# Recognition of a stress-response A/B barrel protein by an antibody Fv

The target is a stress-response A/B barrel domain-containing protein from Pseudomonadota.

Target sequence: MIHHLVLWQVRDDVADKAATLAEFKQRLEALIPLIPEIRLLRVGINELEGPTASDIALISSFNSWDDLDAYQNHPAHQEVVAFVKGVASERRAVDWAD

Starting Fv, numbered sequentially along each chain: VH: EVQLVESGGGLVQPGGSLRLSCAASGFTLRNDDMSWVRQAPGKGLEWVSVIKERDKAYYADSVKGRFTISRHNSKNTLYLQMNSLRAEDTAVYYCAREFWIEDVWGQGTTVTVSS VL: DIVMTQSPSFLSASVGDRVTITCRASQGIANSLAWYQQKPGKAPKLLIYAASILQSGVPSRFSGSGSGTEFTLTISSLQPEDFATYYCQQDFNPTSQTFGQGTKLEIK

Structure prediction before any mutation:
Amino acid sequence: MIHHLVLWQVRDDVADKAATLAEFKQRLEALIPLIPEIRLLRVGINELEGPTASDIALISSFNSWDDLDAYQNHPAHQEVVAFVKGVASERRAVDWAD
Amino acid sequence: EVQLVESGGGLVQPGGSLRLSCAASGFTLRNDDMSWVRQAPGKGLEWVSVIKERDKAYYADSVKGRFTISRHNSKNTLYLQMNSLRAEDTAVYYCAREFWIEDVWGQGTTVTVSS
Amino acid sequence: DIVMTQSPSFLSASVGDRVTITCRASQGIANSLAWYQQKPGKAPKLLIYAASILQSGVPSRFSGSGSGTEFTLTISSLQPEDFATYYCQQDFNPTSQTFGQGTKLEIK
Repeated sequence: MIHHLVLWQVRDDVADKAATLAEFKQRLEALIPLIPEIRLLRVGINELEGPTASDIALISSFNSWDDLDAYQNHPAHQEVVAFVKGVASERRAVDWAD
Repeated sequence: EVQLVESGGGLVQPGGSLRLSCAASGFTLRNDDMSWVRQAPGKGLEWVSVIKERDKAYYADSVKGRFTISRHNSKNTLYLQMNSLRAEDTAVYYCAREFWIEDVWGQGTTVTVSS
Repeated sequence: DIVMTQSPSFLSASVGDRVTITCRASQGIANSLAWYQQKPGKAPKLLIYAASILQSGVPSRFSGSGSGTEFTLTISSLQPEDFATYYCQQDFNPTSQTFGQGTKLEIK
């Protein structure tokens, strides 16, 4: 089982950050019925302020590294990447197997 | 300051090999998508190769099977191994980092493939 | 591969002019398009990413628009430093990130 965790920050200059985060979450969750390689996909919007806080998180799981690659190269995922590039200022990721 | 510096260009005969290097400073190269882009004399930009997460590498059809992109994490350096070179590979080769709020290109290194 | 076609290939204009350059993709690429400026002997410089977002430090006279297959770069009032070659690039296909053929903008 491969786990893929991603944290993003949203740009300071977005017009409506709450609406942006809601759309970000909705677009990520919409991948679940479209990408059969997804075993788990959960999105969380940060609720606790602090100097080290990110704005939004993805927790996802896949059966193999090849399935993670298929997810990342999927056209539906690329539509989400296009949206993310317009609103995000930072991305951090951790990938591991267990 | 974020910087990329290419090296390893030169004159080589057809069928020869060269290895280009791109030294990165001011960021950790392993964390970003990295590309090679080339420009033949008097011509436009041509994408050559990208290395992505987990060192997944992709190539333009014109170089596939002949070129290998790689990186060395402890040296913070990107490489392009070019084998079976042809006259049409003559170009300035740029390395570049794609980042959402910042674009960084090296100065380029010149490869000339000529008898 | 996704073919990127720029129009026009050459453009002659005067300082103060409004200029538009068009880029067309052979298939839909959403907003996954960047615009670059390149001056002779220099590396390309990113101007606009995600079709319409201005890169930090780029003057506001540059703007981008479009989605899907048709994209436009606009310079609202040309300055002497804007005479250069301009390229579009798609990165919608993460494994083949093609450029347009370029548009050379020359002083009239």

Nothing here is measured: all structures and effects on binding are computed predictions.

## 1. Light CDR2

In the light Ala50Arg + Ile53Thr mutant, the bond with the target is predicted to be much weaker than in the parent, the starting Fv. Ala50 grazes target Gly86, while Ile53 rests against target Arg11 and Gly86. The mutant has no reliable modelled pose, but a long cation may fit poorly here, and threonine offers less nonpolar surface.

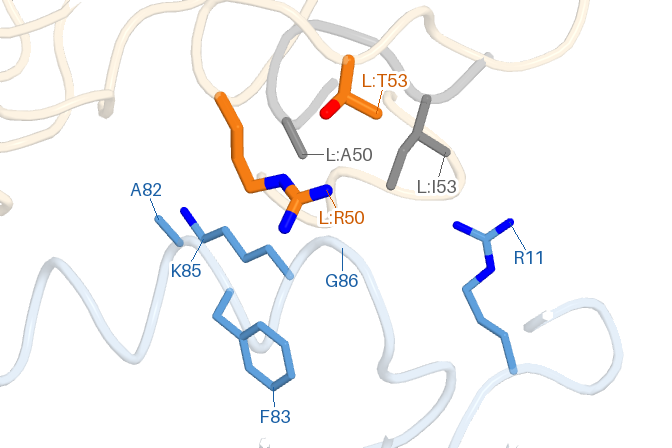
Light Ala50Arg + Ile53Thr near target Arg11 and Gly86, with old side chains gray, new ones orange and target residues blue. Each close-up shows one of several predicted models, with close polar atoms joined by dashes; only those that persist from model to model count as bonds in the text.

## 2. Heavy CDR2, light CDR1 and CDR3

For heavy Arg54Gly + light Ala30Pro + light Pro94Leu, the predicted outcome is a large loss of affinity. In the parent, Arg54 lies against target Trp65, forms salt bridges with Asp69 and Asp95, and hydrogen-bonds to Gln72. Light Ala30 skims target Glu79 and Ala82, and light Pro94 meets Gln78. No dependable pose emerges. Removing the arginine is a plausible cause, though both proline exchanges could also reshape their loops.

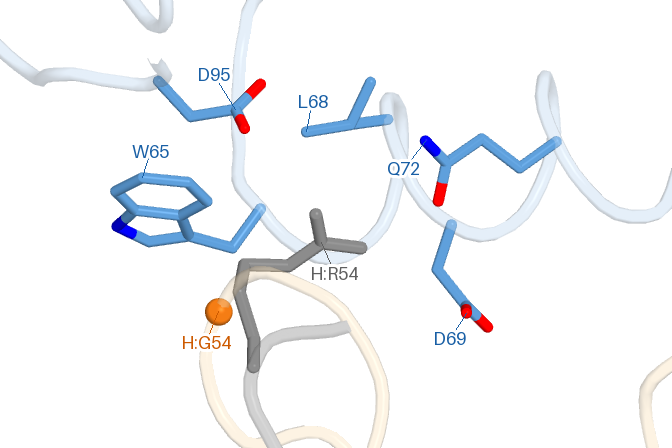
Heavy Arg54Gly beside target Trp65, Asp69, Gln72 and Asp95.

## 3. Heavy and light CDR1

In this binder, heavy Asp33Glu + light Asn31Thr is predicted to boost binding greatly. Asn31 merely rests on target Ala82, whereas Thr31 hydrogen-bonds to its backbone. Heavy position 33 makes no steady contact in either form, and light Ile53 loses touch with target Gly86. The new hydrogen bond is the visible candidate for the gain, although the replacements are not tested apart. This mutant becomes the parent.

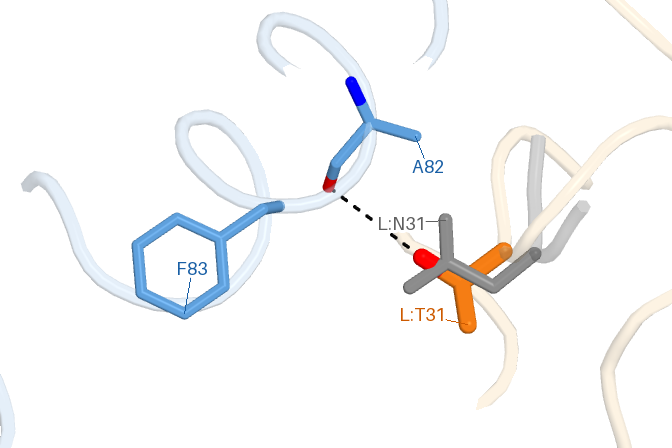
Light Asn31Thr beside target Ala82 and Phe83.

## 4. Heavy CDR2 and light CDR1

The heavy Lys56Asp + light Ala30Ser + light Ser32Gly mutant shows far lower predicted binding than the parent. Lys56 forms a salt bridge with target Asp69, and Asp56 puts a like charge there instead. Ser30 gains a hydrogen bond to target Glu79, Gly32 still grazes Ala82, and light Pro94 loses contact with target Asn73. The charge repulsion probably outweighs the added bond.

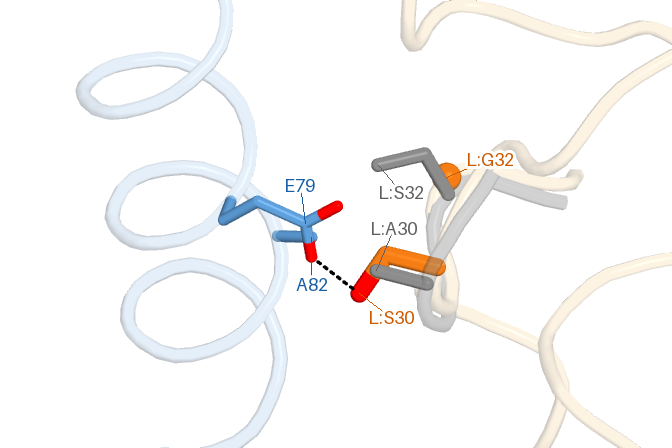
Light Ala30Ser + Ser32Gly beside target Glu79 and Ala82.

## 5. Light framework, CDR2 and CDR3

With light Tyr49Asp + Ile53Trp + Phe92Asn, the modelled bond with the target is much weaker than in the parent. Asp49 turns a marginal contact with target Lys85 into a salt bridge. However, Trp53 sits on target Gly86 rather than Arg11, and Asn92 only brushes Pro75 and Gln78, whereas phenylalanine covers Gln78 and Glu79. Heavy Trp100 also loses target Ala88. A new ion pair apparently cannot repay the lost packing.

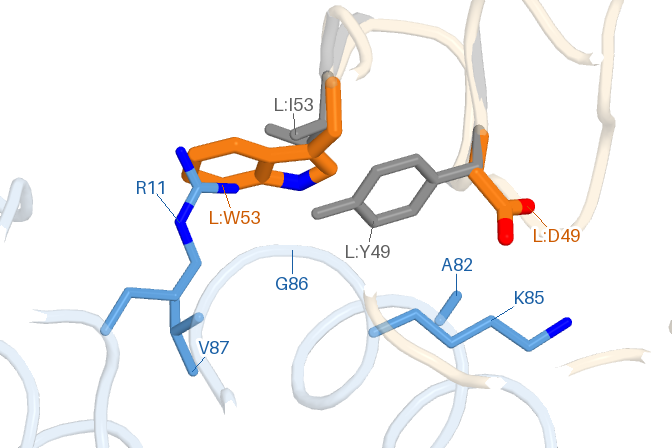
Light Ile53Trp + Tyr49Asp near target Arg11, Lys85 and Gly86, with the old binder laid onto the new pose.

## 6. Heavy and light CDR3

The predicted result of heavy Ile101Gly + light Phe92Leu is a steep drop in affinity, with no trustworthy pose. Ile101 has no steady target contact in the parent, but glycine may loosen its loop. Leucine lacks the flat ring that Phe92 lays against target Gln78 and Glu79.

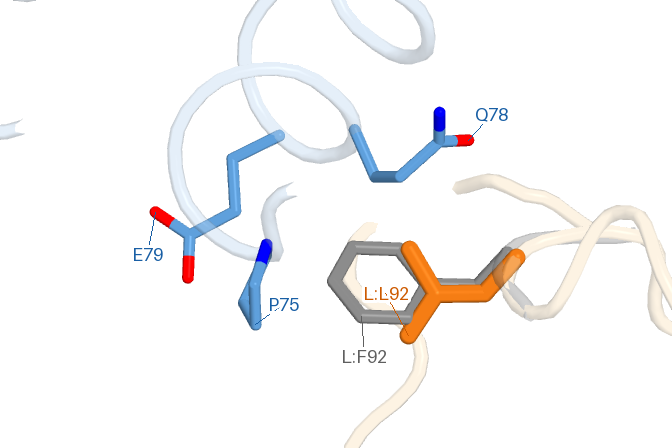
Light Phe92Leu near target Pro75, Gln78 and Glu79.

## 7. Heavy and light CDR3

Heavy Phe99Glu + heavy Trp100Phe + light Gln97Lys is expected to strengthen binding. Like tryptophan, Phe100 packs against target Lys85, Ala88, Glu90 and Arg91, but it exchanges Trp8 for Val84. The smaller ring may sit better between helix and strand, although the other two replacements, which make no steady contact, could act indirectly. Heavy Glu53 now lies near the like charge of target Asp69. This mutant becomes the parent.

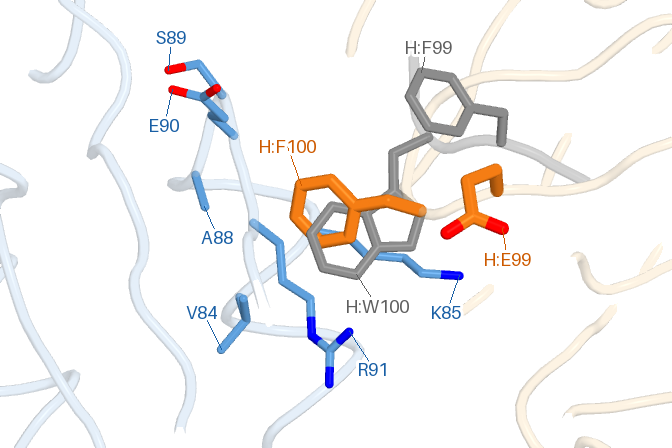
Heavy Trp100Phe + Phe99Glu near target Val84, Lys85, Ala88 and Arg91, with the old binder laid onto the new pose.

## 8. Light CDR2 and CDR3

The light Ile53Phe + Pro94Lys mutant shows sharply reduced binding in the predictions. Phe53, like tryptophan earlier, trades target Arg11 for Gly86. Lys94 keeps target Gln78, loses Asn73 and brings a positive charge close to Lys85. These costs seem to exceed the gains elsewhere, which include a salt bridge from heavy Glu98 to target Lys85.

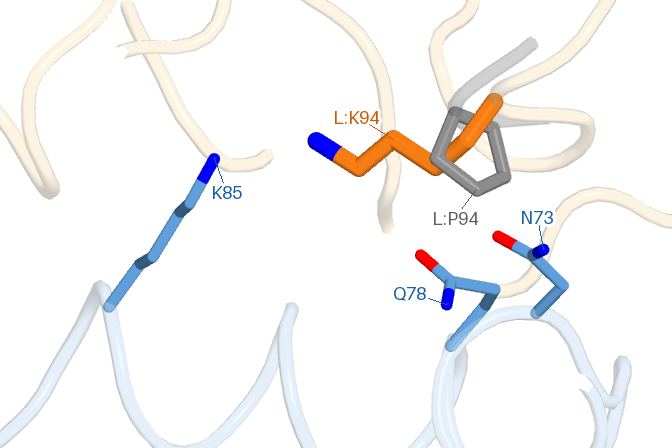
Light Pro94Lys near target Asn73, Gln78 and Lys85.

## 9. Light CDR2 and CDR3

In the light Ile53Met + Phe92His + Pro94Leu mutant, the computed bond with the target is far weaker than in the parent. Met53 leaves target Arg11, His92 meets Pro75 instead of Gln78 and Glu79, and Leu94 preserves proline's contacts. The pose shifts: heavy Glu33 and Glu53 gain salt bridges, but heavy Arg54 no longer rests on target Trp65. Again, added ion pairs do not appear to offset disturbed packing.

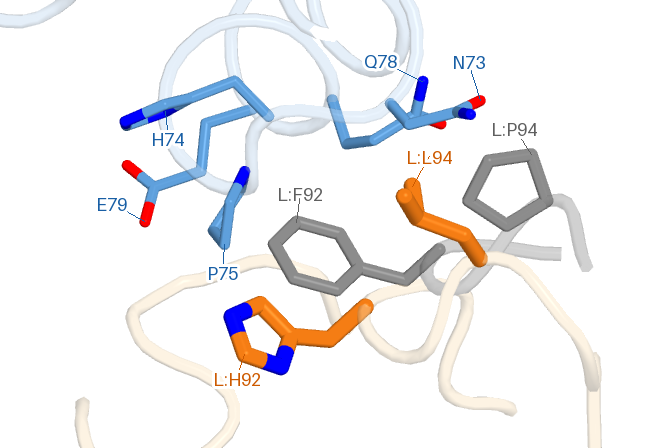
Light Pro94Leu + Phe92His near target Asn73, Pro75, Gln78 and Glu79.

## 10. Heavy CDR2 and light CDR3

For heavy Arg54Glu + heavy Tyr58Leu + light Asp91Pro, the prediction is a large loss of affinity. The parent has salt bridges from Arg54 to target Asp69 and from Asp91 to target Lys85, while Tyr58 just reaches Asn73. No pose is credible for the mutant, but neither new residue can form its predecessor's bridge, and Glu54 would face an acidic patch.

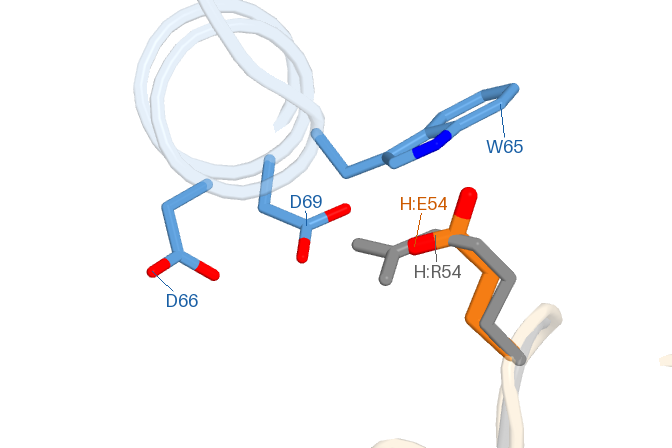
Heavy Arg54Glu near target Trp65, Asp66 and Asp69, with the mutant laid onto the earlier design's pose.

## 11. Heavy CDR2 and CDR3

In this binder, heavy Arg54Phe + Tyr58Ala + Ile101Tyr is predicted to reduce binding severely. Phe54 keeps the packing on target Trp65 but loses the hydrogen bond to its backbone and the salt bridge to Asp69. Heavy Lys56 loses its bridge too, and Ala58 falls short of target Asn73. Tyr101 exchanges target Lys85 for Glu90, hydrogen-bonding to the latter's backbone, while heavy Phe100 leaves Arg91. Leaving target Asp69 without its partners is probably costly.

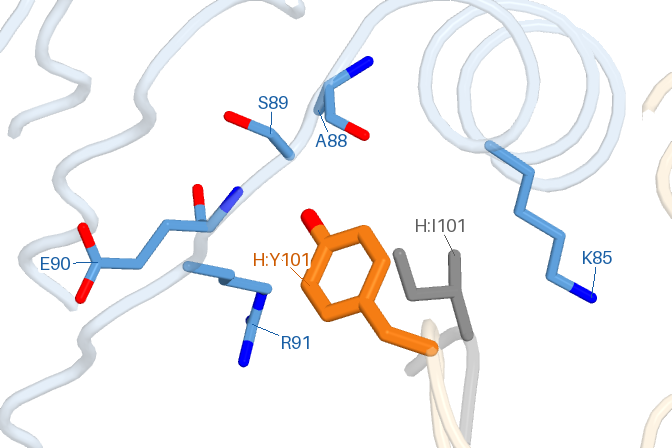
Heavy Ile101Tyr near target Lys85, Ser89 and Glu90.

## 12. Heavy CDR2 and CDR3, light CDR1

The heavy Lys56Ala + heavy Phe100Glu + light Ser32Tyr mutant shows much poorer predicted binding and has no reliable pose. Alanine cannot pair with target Asp69, and glutamate puts a charge where a ring packs against target Val84 and Ala88. Tyrosine may also crowd the spot where Ser32 skims target Gln78 and Ala82.

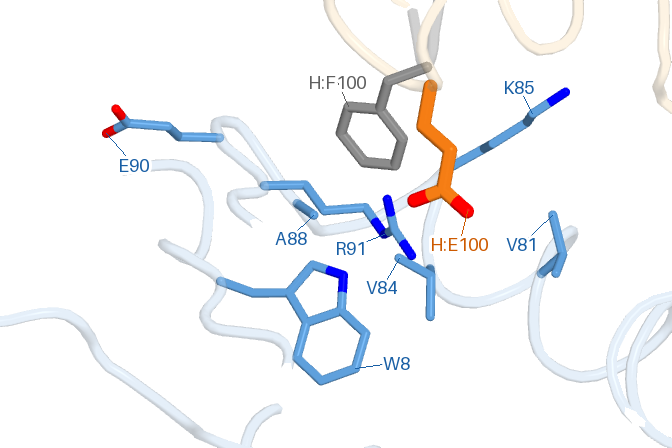
Heavy Phe100Glu among target Val84, Lys85, Ala88, Glu90 and Arg91.

## 13. Heavy CDR2 and CDR3, light CDR3

With heavy Glu53Gln + heavy Asp103Tyr + light Thr95Asn, the bond with the target is predicted to be stronger than in the parent. Gln53 makes no steady contact but removes the like charge near target Asp69. Asn95 turns a glancing contact with target Asn73 into a hydrogen bond, and Tyr103 just reaches Lys85. Light Ile53 regains target Gly86, though light Pro94 loses Asn73. Relieved repulsion and the new bond may both help. This mutant becomes the parent.

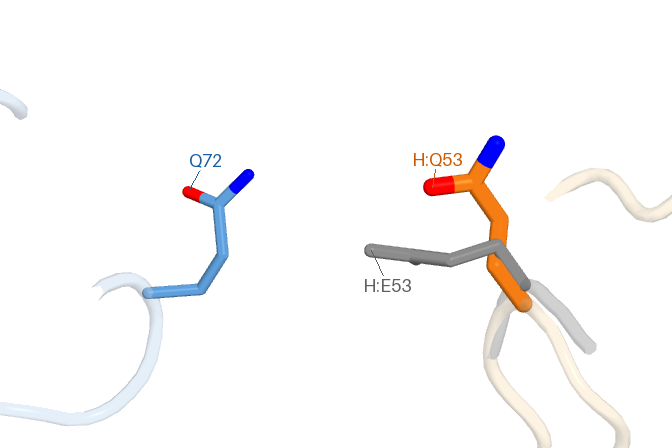
Heavy Glu53Gln near target Gln72.

## 14. Heavy CDR2 and CDR3

The computed outcome for heavy Arg54Phe + Ile101Lys + Tyr103Asp is a major loss of affinity. Phe54 again lies on target Trp65, but arginine's salt bridges, now to both Asp66 and Asp69, disappear. Lys101 keeps target Ser89 and loses Lys85, Asp103 makes no steady contact, and heavy Phe100 slips off target Val84 and Arg91. Both heavy loops seem to lose their grip.

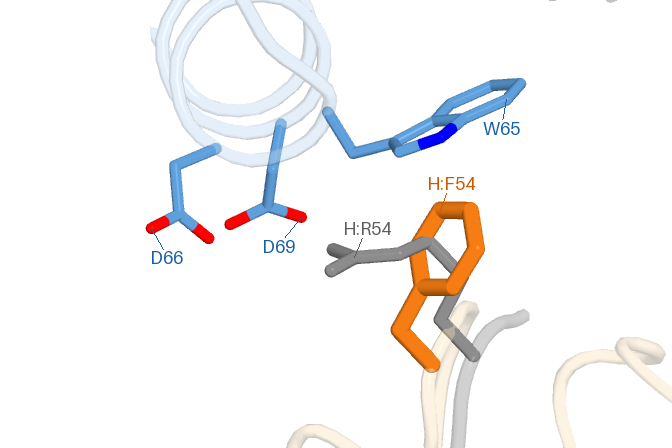
Heavy Arg54Phe beside target Trp65, Asp66 and Asp69.

## 15. Heavy CDR2 and light CDR3

Heavy Arg54His + light Phe92Leu is expected to weaken binding greatly. Leu92 retains phenylalanine's contacts with target Gln78 and Glu79. His54 stays on target Trp65 but, being shorter and mostly neutral, forms neither salt bridge, which makes it the likelier cause. Heavy Phe100 also loses target Val84, and light Thr31 its hydrogen bond to Ala82.

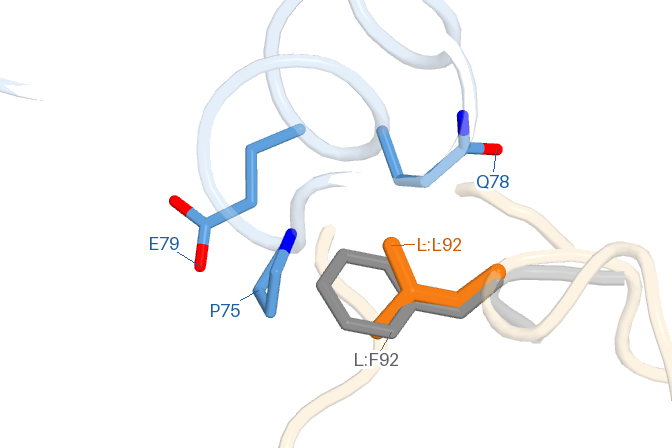
Light Phe92Leu near target Pro75, Gln78 and Glu79.

## What the target wants from a binder

The best design is mutant 13, with a confidently modelled interface and far stronger predicted binding than the starting Fv. It carries heavy Asp33Glu + Glu53Gln + Phe99Glu + Trp100Phe + Asp103Tyr and light Asn31Thr + Thr95Asn + Gln97Lys.

Final sequence: VH: EVQLVESGGGLVQPGGSLRLSCAASGFTLRNDEMSWVRQAPGKGLEWVSVIKQRDKAYYADSVKGRFTISRHNSKNTLYLQMNSLRAEDTAVYYCAREEFIEYVWGQGTTVTVSS VL: DIVMTQSPSFLSASVGDRVTITCRASQGIATSLAWYQQKPGKAPKLLIYAASILQSGVPSRFSGSGSGTEFTLTISSLQPEDFATYYCQQDFNPNSKTFGQGTKLEIK

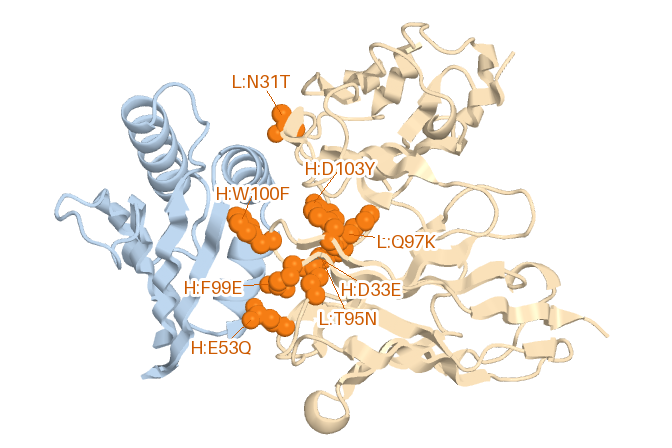
The final complex, with the target pale blue, the binder pale orange and side chains that differ from the start as orange spheres.

Because every mutant combines replacements, individual preferences are inferred. The predictions favor cations facing the target's acidic helix: arginine at heavy 54, which rests on Trp65 and pairs with Asp66 and Asp69, and lysine at heavy 56. Neighboring heavy 53 appears better uncharged.

Around target Val84, Lys85 and Ala88, they favor phenylalanine at heavy 100, flanked by isoleucine at heavy 101, with aspartate at light 91 pairing with Lys85. Isoleucine at light 53 suits target Arg11 and Gly86, while phenylalanine at light 92 and proline at light 94 cover Gln78. Small polar side chains supply hydrogen bonds, from light Thr31 to the backbone of target Ala82 and from light Asn95 to target Asn73.

The predictions disfavor acids near target Asp69, a cation at light 94 near target Lys85, packing without charge at heavy 54, and peripheral salt bridges gained at the expense of established packing.